# Mutating a nanobody against a Methanoregula protein

The target is a putative transcriptional regulator from Methanoregula, possibly just one domain of it: MIEKTIHLFTDKEEEFINLLVRIGTKQTIAKTLVLFARLKTATSYDIEHGADLRQPEVSVAVKYLERKGWIENRESVTPNKGRPIKIWTLKVPFKNILDAISREKQGELKARIEMIGKVRNFA

The starting nanobody, numbered sequentially along its chain, is: QVQLQESGGGLVQPGGSLRLSCAASGFTEAIYTMGWFRQAPGKEREFVAASRRFDGSTNYADSVKGRFTISTDNAKNTVYLQMNSLNSGDTAVYYCAARVSLYHPVGRPEDYNYWGQGTQVTVSS

The predicted pose of the binder on its target:
Amino acid sequence: MIEKTIHLFTDKEEEFINLLVRIGTKQTIAKTLVLFARLKTATSYDIEHGADLRQPEVSVAVKYLERKGWIENRESVTPNKGRPIKIWTLKVPFKNILDAISREKQGELKARIEMIGKVRNFA
Amino acid sequence: QVQLQESGGGLVQPGGSLRLSCAASGFTEAIYTMGWFRQAPGKEREFVAASRRFDGSTNYADSVKGRFTISTDNAKNTVYLQMNSLNSGDTAVYYCAARVSLYHPVGRPEDYNYWGQGTQVTVSS
């Protein structure tokens, strides 16, 4: 009985996801990041359904984002059965994450330009 | 953690009205859905109503549609249940529940992460 309007990325969000992918961000990471821009907190179930990812993809994306220091486990909920459920939240403002991605991708581009130069000069 | 505190239960005559309140405290930023369940003696806990904070949408069990209204005061992290036209079938302990996941169906008690202690509503002639 999920209500009608909370389940899909908007056209603007899809455009942004596609832009992130085109500059070298993996699609699973891009979708998860954009979901956190819309939802301040999320469980793995929310990421699975909101970003349309399978749980193994969710696990990989969450570990990556946590390692980068961009999300954190703010609190865990222990159900009567099963493992504790982690509640993930942005650890830093979303704009800071975008700035970090920009710097990382610019650095990768510069390194590639330098390597292309070395190839050309190999004679 | 989230804590939920119900109030407003009591004894009422058939056809009467009651208003239940449930205040949430603690890590309330994570709550996407608040709702009400009820349990009559000898029966399983059943869904009554829920409100999603993300979009304000509401859902009701068929047995209470048109008689019960769920509403929220987000500034106070409080959900209300206005119960009108009460009958003996509404006699139960009413439980407030809160959920941190947005995408689960709203009517399944196993998807709710936090529960209040319950408040008794008794409808008797």

All structures and binding changes here are computed predictions, and none has been checked by measurement.

## 1. A30Q and Y114W

The starting nanobody is the first incumbent. Its A30 (CDR1) rests against target I87, and Y114 (CDR3) against target V77. This mutant is predicted to perform worse than the incumbent. No reliable pose emerges, so crowding of those strand residues by the larger side chains is only a guess.

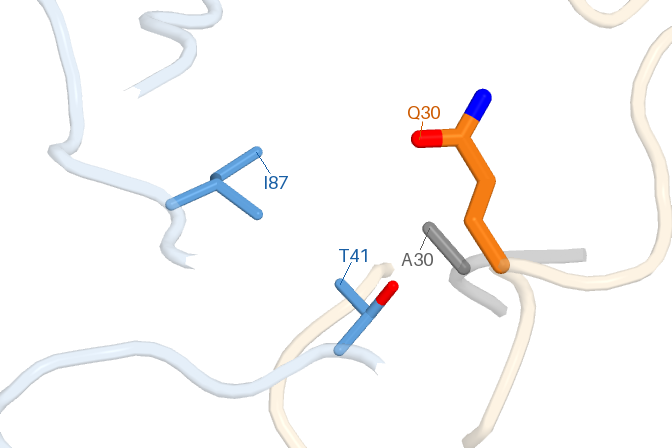
A30Q near target T41 and I87, with the old side chain in gray, the new one in orange and target residues in blue. Dashes in these pictures mark polar contacts in a single prediction; some don't hold up in repeat predictions, and the text doesn't count them.

## 2. F54E and V100I

F54 (CDR2) lies against target I6, R38 and L39, while V100 (CDR3) touches target V77 and I87. The computed call is unfavorable. The binder's placement is again uncertain. Putting a charge beside the target's hydrophobic I6 and L39 may be costly, but either mutation could be responsible.

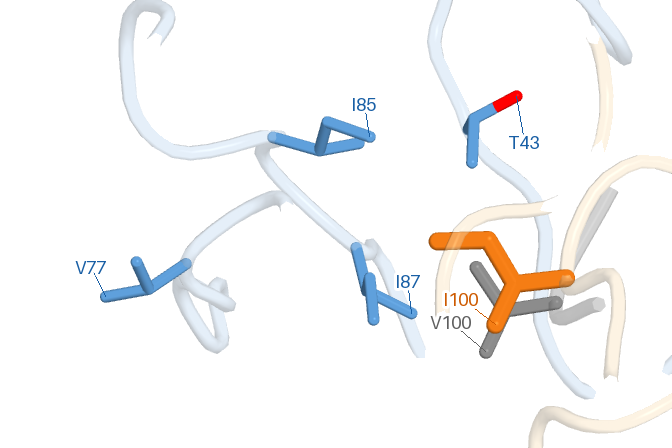
V100I with target T43, V77, I85 and I87.

## 3. S101A and G107S

In CDR3, S101 hydrogen-bonds to target T43, and G107 has no stable contact. The mutant is expected to bind less tightly than the incumbent. There is no trustworthy pose to inspect, though alanine lacks the hydroxyl for that bond, and replacing glycine may restrict the loop.

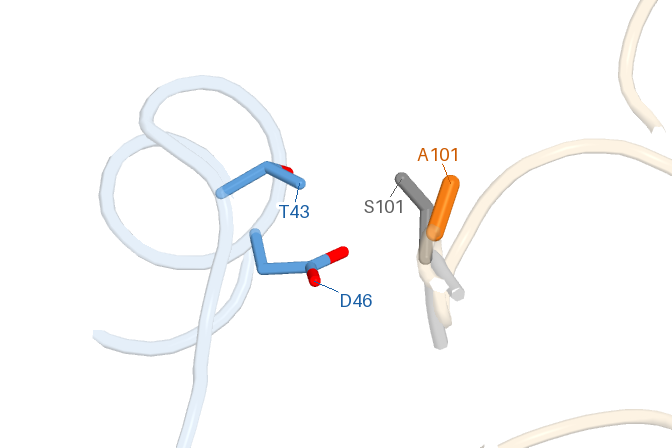
S101A with target T43 and D46.

## 4. S57D and L102P

S57 (CDR2) only grazes target E3. L102 (CDR3) nestles against target I6 and L39, and its backbone hydrogen-bonds to target D46. The mutant performs worse in the prediction, with no dependable pose. Proline has no backbone NH to donate and constrains the loop, while aspartate could repel E3, so both are suspects.

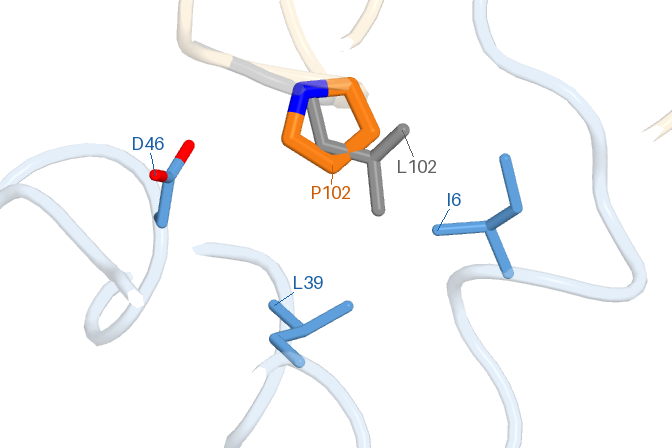
L102P with target I6, L39 and D46.

## 5. Y32K and N59R

Y32 (CDR1) leans on target T41 and hydrogen-bonds to its side chain and backbone. N59 (CDR2) makes no lasting contact. The predicted effect is favorable, making this the new incumbent.

K32 keeps the hydrogen bonds without the ring's packing, R59 shows no steady contact, and binder Y103 gains a hydrogen bond to target R38. The ring at 32 therefore looks dispensable. Added positive charge may suit the target's acidic D46 and E3, but neither mutation can take the credit alone.

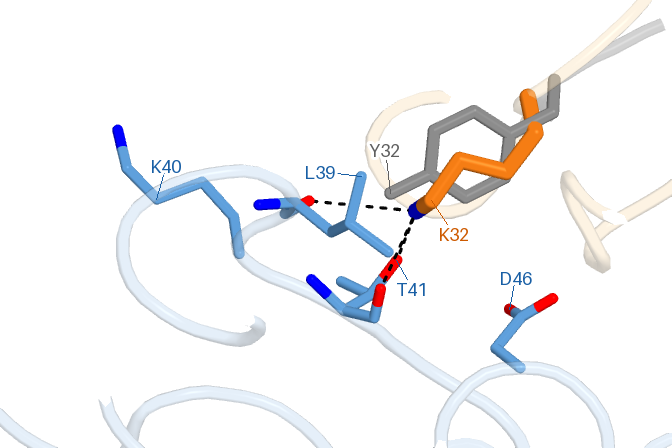
Y32K with target L39, K40, T41 and D46.

## 6. F27W and Y103N

F27 (CDR1) covers target R74, E75 and I87. Y103 (CDR3) sits among target I6, H7, Y45, D46, H49 and G50, hydrogen-bonding to R38 and the I6 backbone. Modelled binding is weaker than the incumbent's.

W27 keeps the old contacts and adds target T89, and binder Y114 gains a hydrogen bond to target E75. N103, however, touches only target Y45. Emptying the ring's site is the likelier cost.

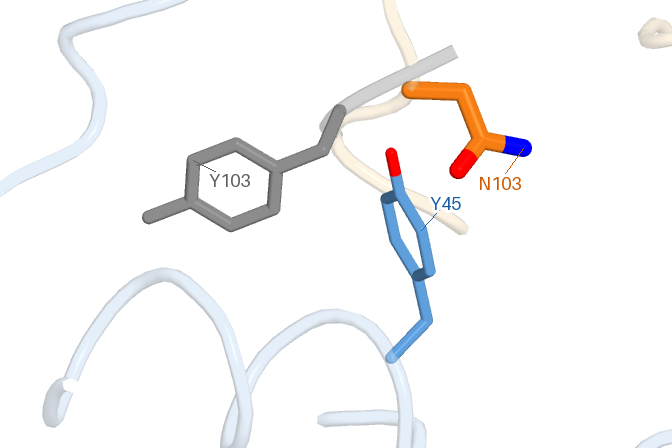
Y103N beside target Y45, with the old binder overlaid on the new pose.

## 7. V100I and Y103S

V100 contacts target V77 and I87, and Y103 fills the site between target I6 and the Y45–G50 helical stretch. This mutant is predicted to do worse than the incumbent.

I100 extends to target T43 and I85, and binder K32 forms a salt bridge with target D46. But S103 retains only target Y45, and binder L102 loses target L39. Serine is probably too small to stand in for the ring.

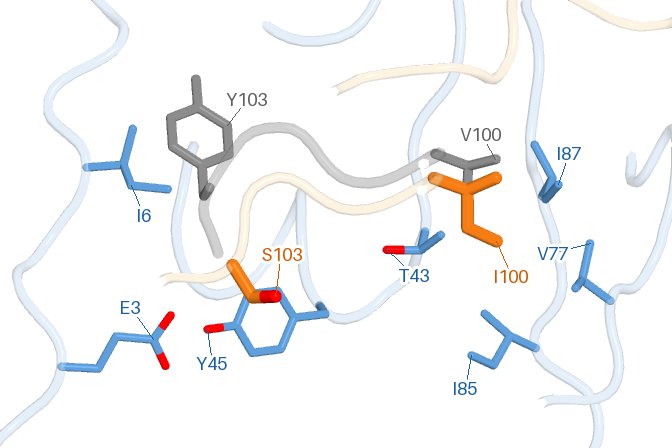
Y103S and V100I with target E3, I6, T43, Y45, V77, I85 and I87.

## 8. Y103E and Y114F

Y103 spans target I6 and the helix, while Y114 rests on target V77. The computed verdict is unfavorable.

The pose shifts. F114 still touches V77, but E103 keeps only target Y45, just as asparagine and serine did. Losing the ring looks like the common problem, perhaps compounded here by a negative charge near target D46.

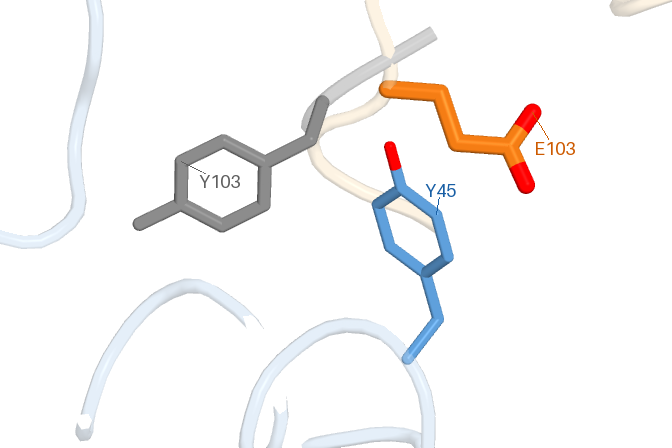
Y103E beside target Y45, with the old binder overlaid on the new pose.

## 9. Y103F and V106L

Y103 provides both ring packing and hydrogen bonds, to target R38 and the I6 backbone. V106 (CDR3) just brushes target E3. The mutant is expected to bind more tightly and becomes the incumbent.

F103 gives up those hydrogen bonds but stays against target I6, Y45, D46, H49 and G50. L106 has no stable contact here, and binder F54 picks up target L8. The comparison with the nonaromatic replacements suggests that the ring matters more than the hydroxyl, although V106L may contribute to the gain.

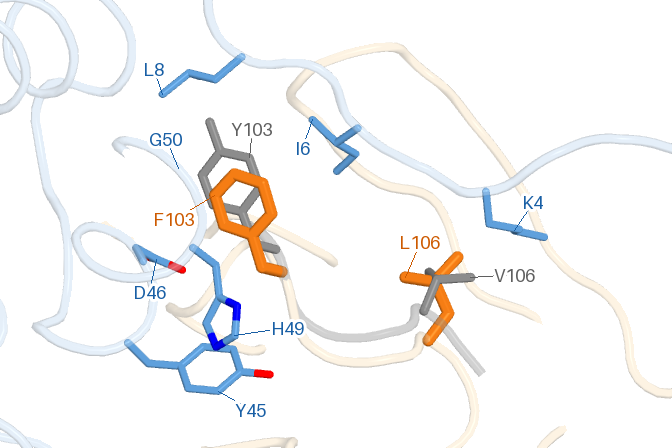
Y103F and V106L with target K4, I6, L8, Y45, D46, H49 and G50.

## 10. R99L and H104R

In CDR3, R99 has no steady partner on the target, and H104 lies against target Y45. The prediction puts this mutant ahead of the incumbent, so both mutations carry forward.

L99 stays off the interface, R104 keeps Y45, and binder S101 recovers its original hydrogen bond to target T43. Arginine can stack on an aromatic ring, and L99 might help shape the loop, but the contacts don't separate these possibilities.

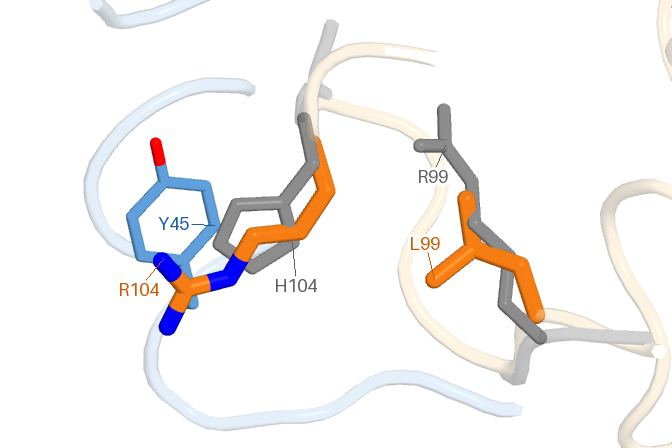
H104R and R99L, shown with target Y45.

## 11. S101V and R108V

S101 hydrogen-bonds to target T43, while R108 (CDR3) makes no persistent contact. The modelled effect on binding is unfavorable.

V101 trades the hydrogen bond for contact with target Y45, V108 remains unengaged, and binder Y114 loses a hydrogen bond to target E75. Together with the alanine mutant, this suggests a need for the serine hydroxyl, though neither tests it alone.

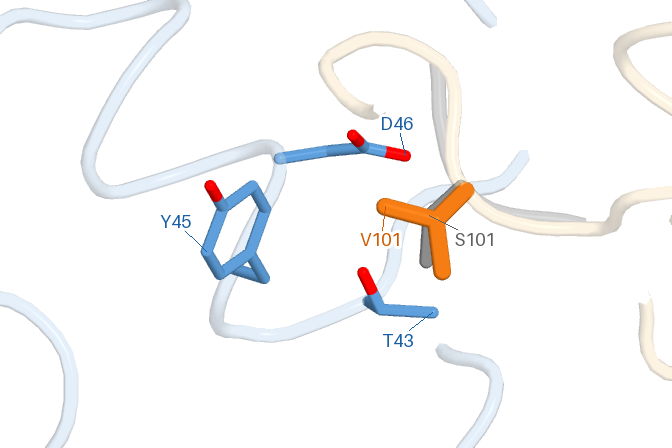
S101V with target T43, Y45 and D46.

## 12. A30N and R104I

A30 touches target I87, and R104 lies along target Y45. The mutant is predicted to bind far less tightly than the incumbent.

Both contacts survive, and N30 adds a hydrogen bond to target E75. However, binder F27 loses target R74 and I87, and binder F54 loses target L8. The larger residue at 30 may displace F27, and isoleucine cannot reproduce arginine's charge or stacking.

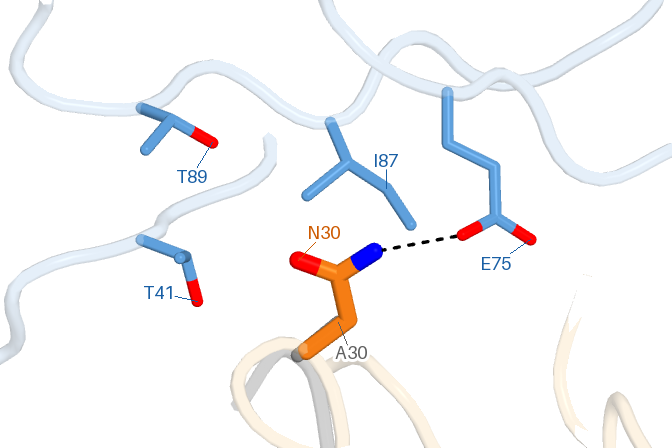
A30N with target T41, E75, I87 and T89.

## 13. R52D and N113R

R52 (CDR2) rests on target I6, and N113 (CDR3) on target V77. In the prediction, this mutant performs far worse than the incumbent.

D52 forms a salt bridge with target K4. R113 hydrogen-bonds to target S76 and R83 and touches T78 and I85. Yet the pose shifts: binder Q1 and F27 lose their contacts with target E75, and binder F54 loses target L8. The new interactions may come at the expense of a better overall fit.

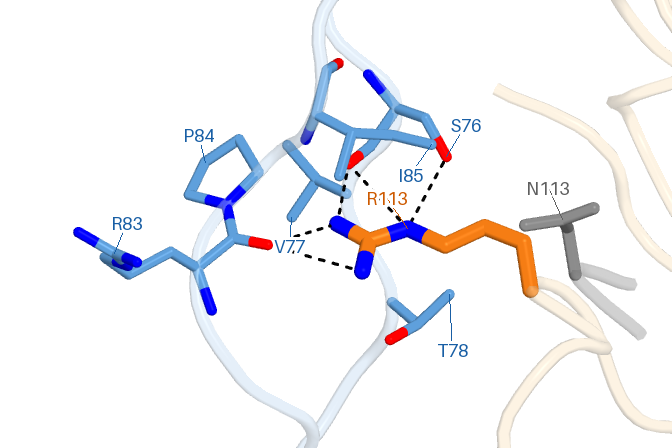
N113R with target S76, V77, T78, R83, P84 and I85.

## 14. K32N and L102Y

K32 hydrogen-bonds to target T41. L102 contacts target I6 and L39, with a backbone bond to target D46. The computed call is strongly unfavorable.

N32 has no stable contact, Y102 keeps L39 and D46 but loses I6, and the pose moves. Asparagine is probably too short to reach T41 as lysine and tyrosine do, and a rigid ring may fit leucine's space poorly.

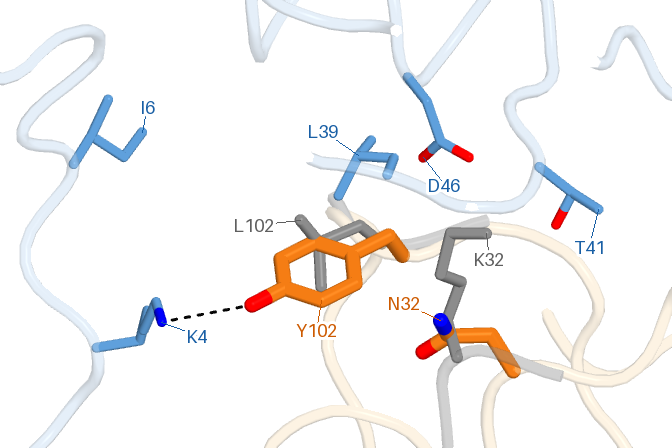
L102Y and K32N with target K4, I6, L39, T41 and D46.

## 15. P109K and N113A

P109 (CDR3) has no lasting target contact, while N113 touches target V77. Predicted binding is tighter than the incumbent's, and this mutant takes over.

K109 stays unengaged and A113 keeps V77. Elsewhere, binder K32 gains a hydrogen bond to the target's L39 backbone, and binder R52 to its K4 backbone. A methyl group plausibly suits valine, and removing proline may let the loop settle, but the gain belongs to the pair.

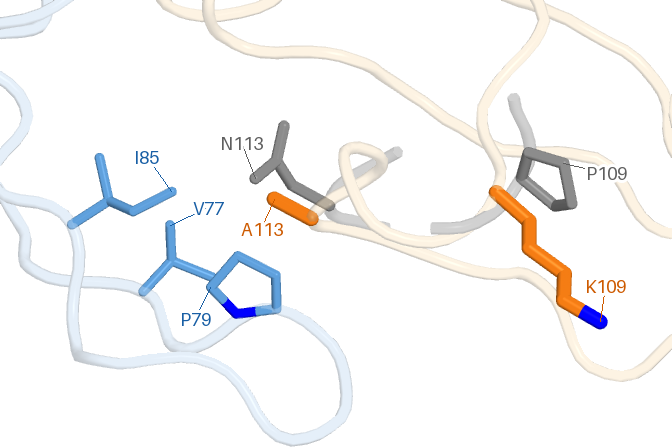
N113A and P109K with target V77, P79 and I85.

## 16. K32N and R104F

K32 now hydrogen-bonds to target L39 and T41, and R104 lies against target Y45. This mutant is expected to perform far worse than the incumbent.

N32 again loses its contacts. F104 keeps Y45 and adds target I85, while binder S101 switches its hydrogen bond from target T43 to D46. A second large drop with K32N points toward that mutation, though R104F may share the blame.

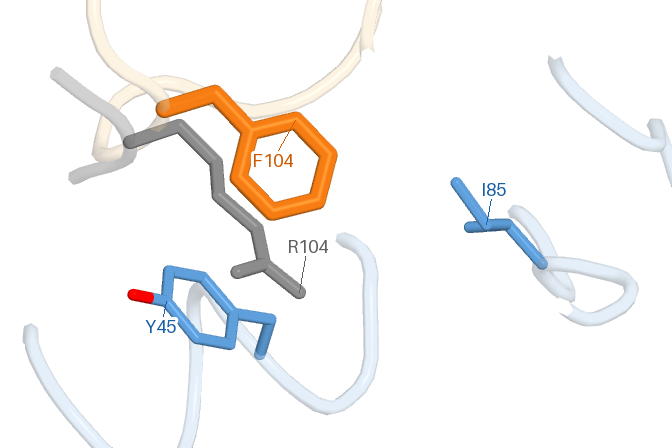
R104F with target Y45 and I85.

## 17. L102N and R104M

L102 sits against target I6 and L39, and R104 against target Y45. The predicted effect is strongly unfavorable.

N102 keeps only the backbone bond to target D46, so the hydrophobic packing is gone. M104 still touches Y45, but binder K32 loses the target's L39 backbone, and binder R52 loses target K4 and I6. Every hydrophobic replacement for R104 keeps Y45 yet fares badly, hinting that touching the ring isn't enough, although each comes with another suspect mutation.

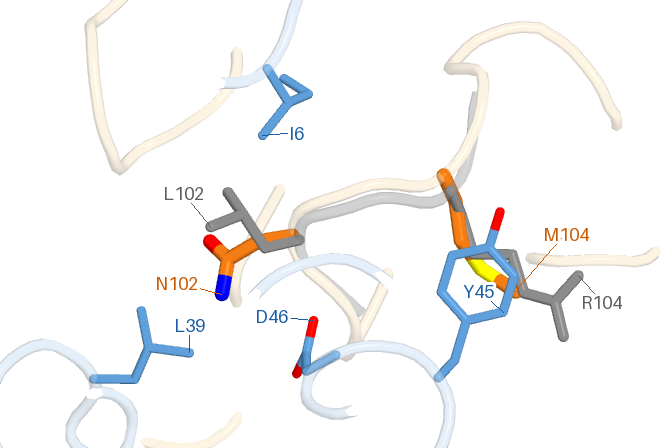
L102N and R104M with target I6, L39, Y45 and D46.

## The final design and what the target wants

The best design is mutant 15, which carries Y32K, N59R, R99L, Y103F, H104R, V106L, P109K and N113A. Its interface is modelled with confidence, and it is predicted to bind far better than the start: QVQLQESGGGLVQPGGSLRLSCAASGFTEAIKTMGWFRQAPGKEREFVAASRRFDGSTRYADSVKGRFTISTDNAKNTVYLQMNSLNSGDTAVYYCAALVSLFRPLGRKEDYAYWGQGTQVTVSS

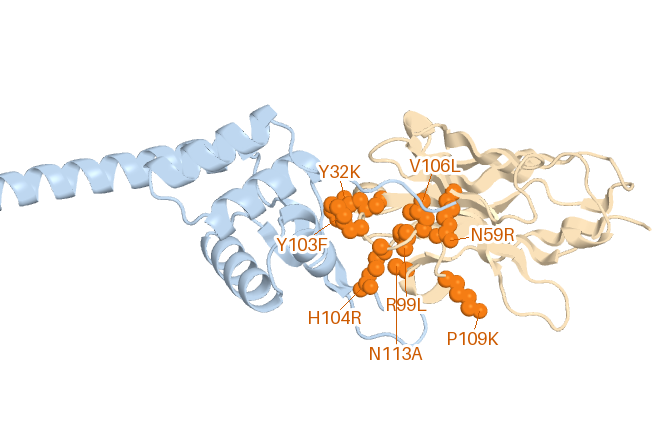
The whole final complex, with side chains that differ from the start shown as orange spheres.

The predictions favor a hydrophobic center. Binder position 103 wants an aromatic ring between target I6 and the Y45–G50 stretch, with no need for a hydroxyl. Leucine at 102 and phenylalanine at 54 cover target I6 and L39, and the backbones of binder 102 and 103 hydrogen-bond to target D46.

Around that center, they favor polar side chains of the appropriate reach: lysine at 32 for target L39 and T41, serine at 101 for target T43, and arginine at 104 against target Y45. Binder R52 bonds to the target's K4 backbone, and in the final model binder R59 forms a salt bridge with target E3.

The target's strands are met by binder F27 and Y114, with compact A30, V100 and A113 against target I87 and V77.

The predictions argue against nonaromatic polar residues at 103, shortening 32, replacing L102 or S101, hydrophobic residues at 104, and extra bulk at 30 or 113. New contacts that disturb the existing fit also fare poorly. Because every mutant changes two positions, these preferences are inferences, best supported where the same pattern recurs with different partner mutations.